A glutamate on one of the target's strands sat beside a cluster of leucine and valine side chains, a negative charge at the edge of a greasy patch. The target was methionine synthase from Clostridium, possibly a single domain of it, and the binder was a nanobody. All structures and binding outcomes here were predicted by a model, not measured.

Target: MDIKISKKEVLRYLGYRNQILSHDMENLIDITIDEAYKLVKPRYVYRYFEILSKDINYLELKDTNVYMKGKDISVHLNGSKECYLMAVTLGVEIDKKIRYYEHSSLTKAMILDACATTAVESACDIVCSIIKNDLKKVGLTITRRYSPGYGDFDINIQREILNLVDAEKLIGLTITRNNILIPRKSVTAVVGVIDEKLDYKTFEKCKSCPNYSKCAYRKESDRCGS

Starting nanobody: QVQLQESGGGLVQPGGSLRLSCAASGLTFSGYDLSWYRQAPGKERELVATTSGPYGKTQYADSVKGRFTISRDNAKNTVSLQMNSLKPEDTAVYYCNLLDRYTSDKENYWGQGTQVTVSS

Folding the sequences together gives this model.
């Protein structure tokens, strides 16, 4: 899996917006990106599910007794009869190194954390591209991914997603009693399956957002909520 | 824990038909790639037919196109190979294969094989 740790994205997660960086900061960021590439072990799993029933406040996954609760996820998947659940992790080594730097160099801990966030999002983009490319062959595509804990999507569904995709066995990804992912630099998400003709509106979603002009999270991929 | 069990092999005359079946336990078939492979004596194992999940795209080896049909029944967790107009060249051990391409490790699962013999 060939993830990309974009320096532009690392700077965005650190809160830089075209500021001039000192030579020392530039070098530290570059070195830390190289270190992040050596530490990450990206692993993923995703599984197909049929959506049995829909309501304004939830969706039911067929043959699972699992309900995805929230109005936002129900709206997001309104055009979908099927979905994929996905889980992605970078492994434990990058988590350990971030924690080490928290005690020795807070600046390097912050930079490595931003690198890890960029890396896990790049891994998620790759997984979504794999799904999208397969679906294109049959005239279908996917929605943007949507993670538990964003909007009113119940964070408690995260445990059910991990169980349904067998994430602990397949990729070593689990969860604490307090809904904290282990390893921490990991993502769970849902993508809906839609007709390819409906995908043309993806760019317009970002433009119609009331926060479009001031959104710090807007980027070239047009993702929201990751 | 995943187990694949083939059935339906046997001896048949040239021009005859057989239907192979493969049942899975320990997982649900939907979303997985299912294939039939064969290995003739003294030859390499070769792909015969594939059906991709969940939307059922099929591919066939050129040597079997028009004669063989792969199908899947996700509710019964079975994949079948209908073999028509059999030729002596189709004599081989036929293997069921499940590819879990939905994980980063892309694990393969194989059945034990079933013998098909086409003899006049």

Numbering runs sequentially along each chain. At the start, the binder's CDR2 loop placed Y55 against that glutamate, target E82, and the neighbouring L135, V138 and L140. CDR3 ran along the target strand from R43 to R47, making backbone hydrogen bonds and salt bridges. Each step modified the best design so far, called the reference.

Introduced into the starting design, E to R at position 107 produced a predicted loss in binding. This CDR3 glutamate had no stable contact with the target, and the variant could not be placed reliably, so the contacts did not explain the loss.

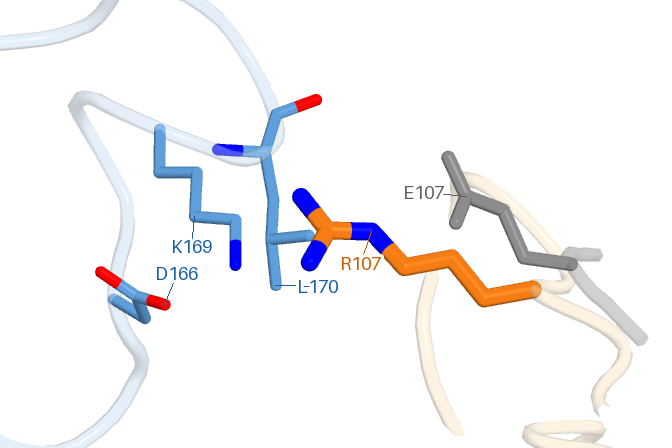
E to R at position 107, overlaid on the earlier pose, with the old side chain gray, the new one orange and target D166, K169 and L170 blue. These views use one predicted model apiece and draw its polar contacts as dashes; the discussion ignores those that don't recur across predictions.

With P to V at position 54, the computed affinity fell. The CDR2 proline had rested against target Y48, and the valine variant had no dependable pose. Proline restricts the backbone, so removing it may have loosened the loop in this version of the binder.

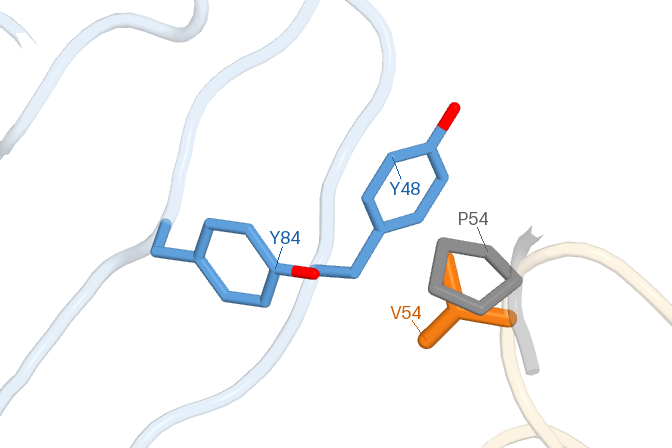
P to V at position 54, with target Y48 and Y84.

In the variant combining D to S at position 100, Y to H at position 102 and T to Q at position 103, the modelled interaction was greatly weakened. The original CDR3 residues had supplied a salt bridge to target R47 and packing against Y46 and V45. No clear pose emerged, and no single swap could be blamed.

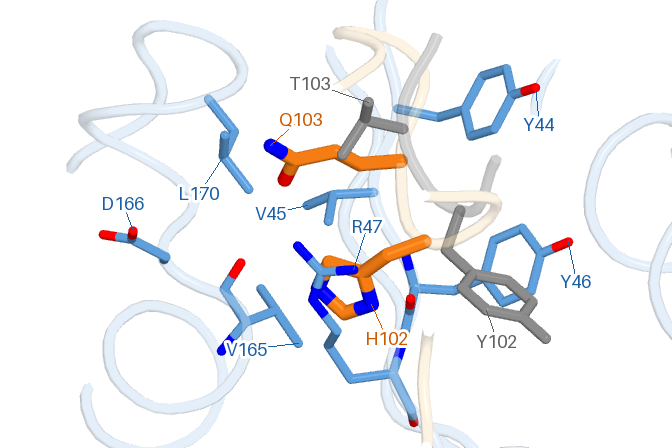
Y to H at position 102 and T to Q at position 103, overlaid on the earlier pose near target V45, Y46 and R47.

On its own, Y to L at position 102 was expected to weaken the complex severely. The tyrosine had paired its backbone with target Y46 and packed against that residue. Leucine offers the same backbone groups, which suggests the aromatic side chain mattered, although the variant's placement was uncertain.

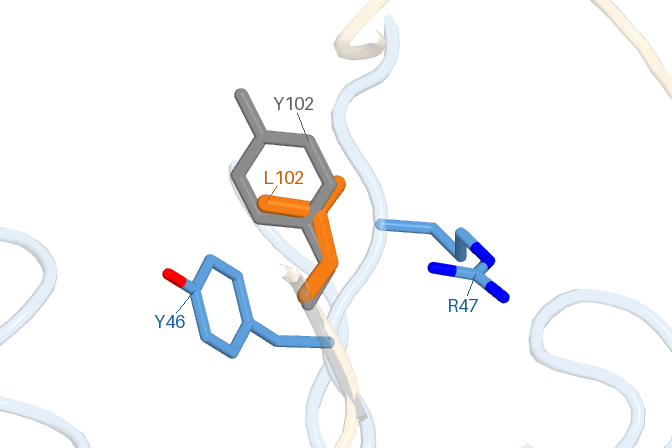
Y to L at position 102, with target Y46 and R47.

Following Y to V at position 55, the complex was predicted to be less stable. Tyrosine had hydrogen-bonded to target E82 while touching Y48, L135, V138 and L140. The model found no convincing arrangement for valine, which has no side-chain donor for the glutamate and was probably too short to span the patch.

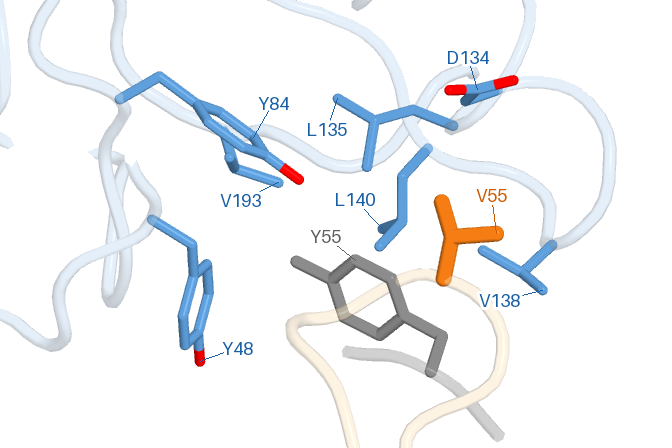
Y to V at position 55, with target Y48, L135, V138 and L140.

Made together in the starting design, P to V at position 54, K to I at position 57 and T to V at position 103 produced a predicted gain in binding. Binder V54 and V103 kept their predecessors' contacts with target Y48 and V45. I57 settled against target K137 and V138, where lysine had made no lasting contact.

Extra hydrophobic packing plausibly helped, but no swap could take sole credit, and V54 alone had been a setback. All three were carried into the new reference.

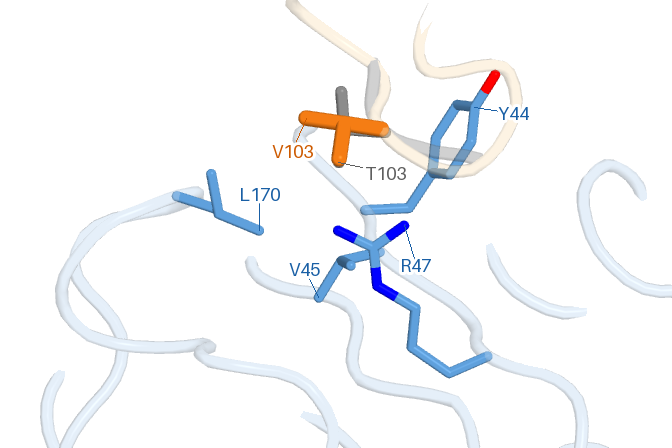
T to V at position 103, with target Y44, V45, R47 and L170.

With I to K at position 57, V to I at position 103 and E to R at position 107, the computed affinity fell sharply. This step removed the isoleucine lying on target K137 and V138, added bulk at the position facing V45, and reversed a charge. The pose was unreliable, and the effects could not be separated.

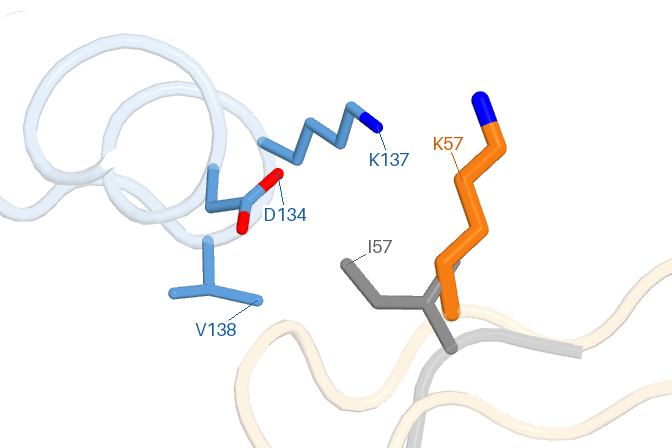
I to K at position 57, overlaid on the earlier pose near target D134, K137 and V138.

In the variant with S to R at position 104, the modelled interaction was much weaker. This CDR3 serine had nestled against target R43 and Y44, hydrogen-bonding to the Y44 backbone through both its own backbone and its hydroxyl. Arginine gave no settled pose and may have been too large for such a close approach.

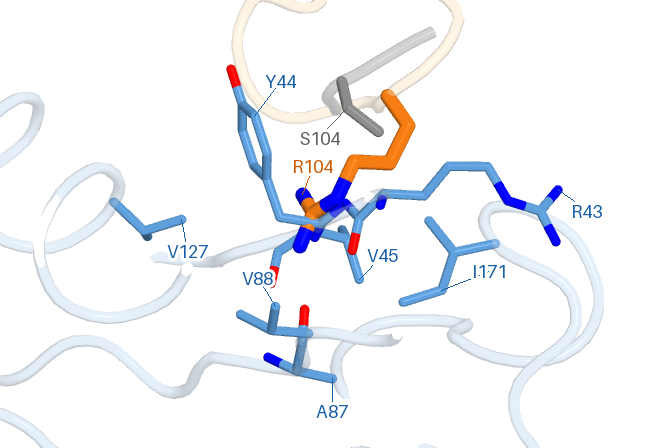
S to R at position 104, overlaid on the earlier pose near target R43, Y44 and V45.

S to V at position 104 was expected to weaken the complex greatly as well, again leaving the binder's placement in doubt. Valine is uncharged and fairly compact, so charge could not account for both losses. The position more likely needed serine's small size, its hydroxyl, or both.

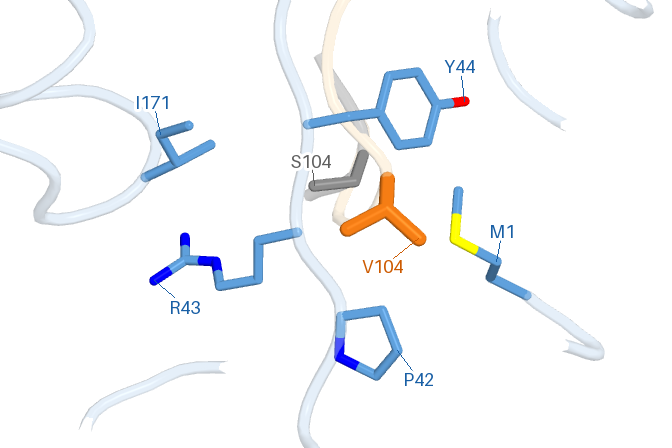
S to V at position 104, with target P42, R43, Y44 and I171.

Following Y to L at position 102, V to A at position 103 and S to T at position 104, the predicted complex was far less stable and had no trustworthy pose. All three original residues had lined the target strand from R43 to Y46. Since L102 had already been costly alone, this step said little about whether threonine could replace serine.

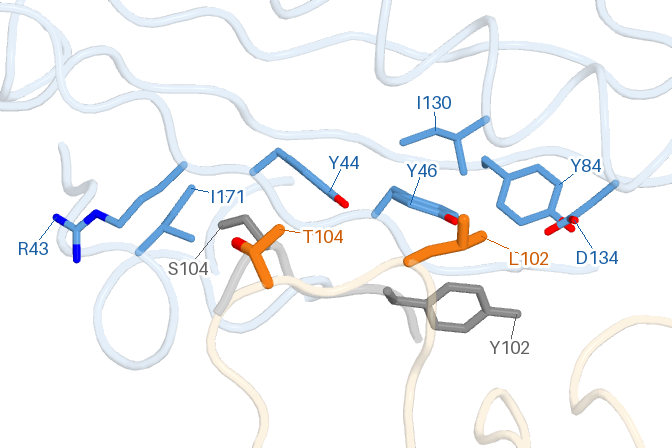
Y to L at position 102 and S to T at position 104, overlaid on the earlier pose near target R43, Y44 and Y46.

Introduced into the reference, Y to H at position 55 produced essentially no change in predicted binding. Histidine kept the hydrogen bond to target E82 and the contact with V138, but no longer lay against L135 or L140. Set beside the valine result, this suggested that a partner for E82 mattered more than covering the whole patch. The reference kept its tyrosine.

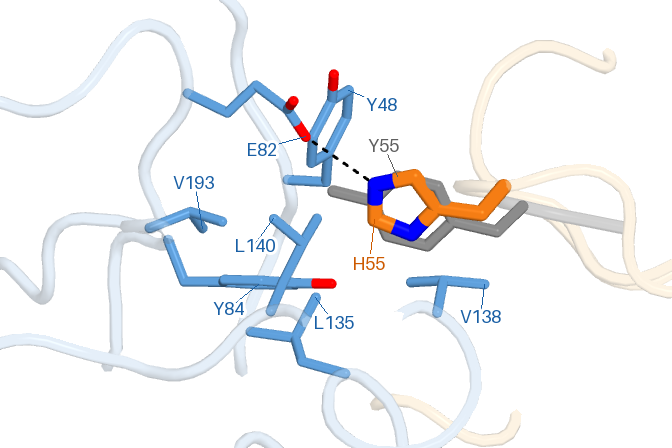
Y to H at position 55, with target E82, L135, V138 and L140.

With E to R at position 107 as the only swap, the computed affinity rose substantially, and the variant became the reference. Where glutamate had found no steady partner, arginine packed against L170 on a target helix, presumably using its long hydrocarbon stem.

The same swap had hurt the starting design and had belonged to a losing trio. It apparently paid off only in the right company, here V54, I57 and V103.

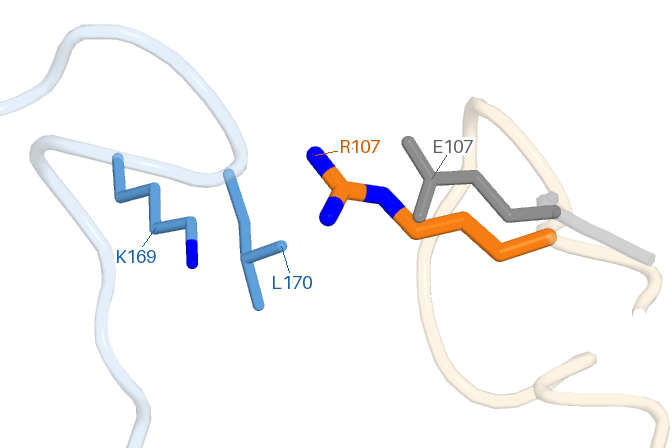
E to R at position 107, with target K169 and L170.

In the variant with Y to R at position 55, the modelled interaction was strengthened. The hydrogen bond to target E82 became a salt bridge, while packing on V138 and L140 remained. A charged tip on a long stem seemed well suited to an acid beside a greasy patch.

Elsewhere, binder V54 picked up target L135, binder Y32 regained a hydrogen bond to target R47, and binder I57 lost touch with target K137. R55 was carried forward.

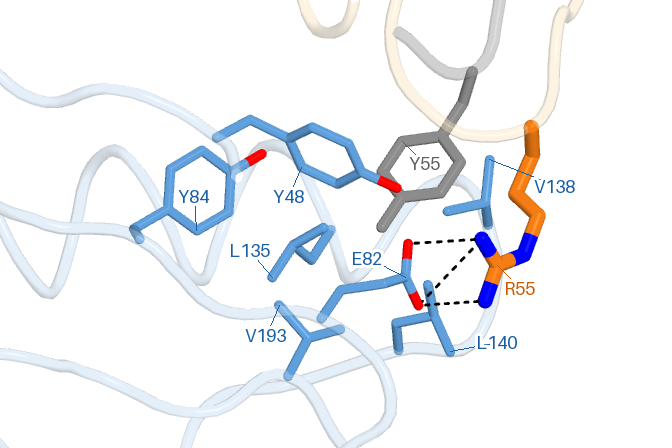
Y to R at position 55, with target E82, L135, V138 and L140.

Following V to L at position 54, the complex was predicted to be much less stable. Leucine touched target Y48 and L135 just as valine had, but neighbouring binder R55 lost its contact with target L140. The larger side chain may have nudged the loop out of place, and the reference kept valine.

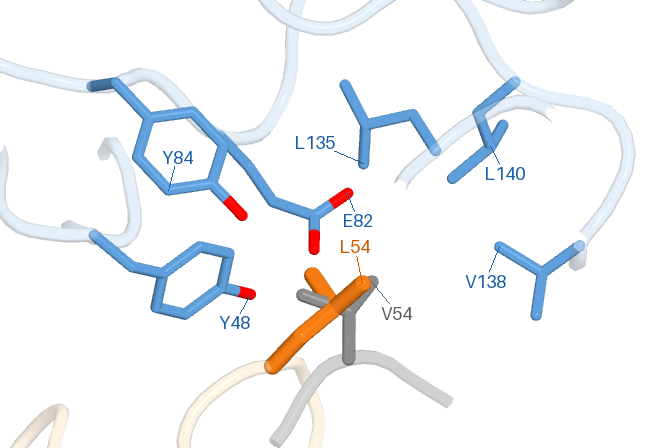
V to L at position 54, with target Y48, E82, L135 and L140.

The best design overall carried V54, R55, I57, V103 and R107. It was predicted to bind far better than the start, with a confidently modelled interface.

Final nanobody: QVQLQESGGGLVQPGGSLRLSCAASGLTFSGYDLSWYRQAPGKERELVATTSGVRGITQYADSVKGRFTISRDNAKNTVSLQMNSLKPEDTAVYYCNLLDRYVSDKRNYWGQGTQVTVSS

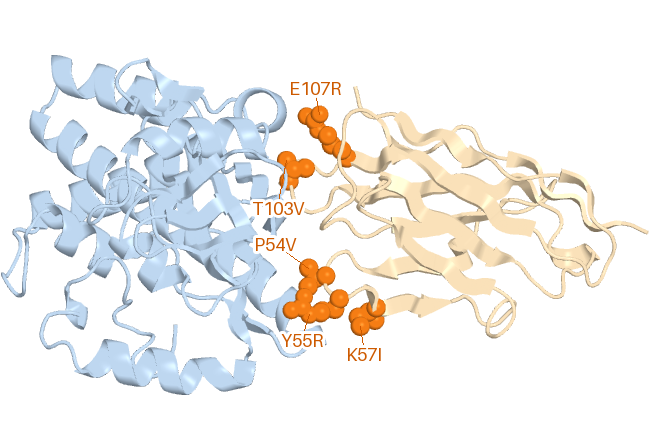
The whole final complex, with the target pale blue, the binder pale orange and side chains that differ from the start as orange spheres.

Against this target, the predictions favored a CDR3 lying closely along the strand, with aromatic Y102 on target Y46, compact V103 on target V45 and L170, and small, hydroxyl-bearing S104 at target Y44. Binder D100 and R101 formed salt bridges with target R47 and D134, though neither was tested alone. Binder R107 added packing on target L170, but helped only with the accompanying swaps in place.

In CDR2, they favored a side chain at position 55 that could pair with target E82, arginine above all, flanked by hydrophobic valine at 54 and isoleucine at 57. They argued against leucine at 54 or 102, valine at 55, and arginine or valine at 104.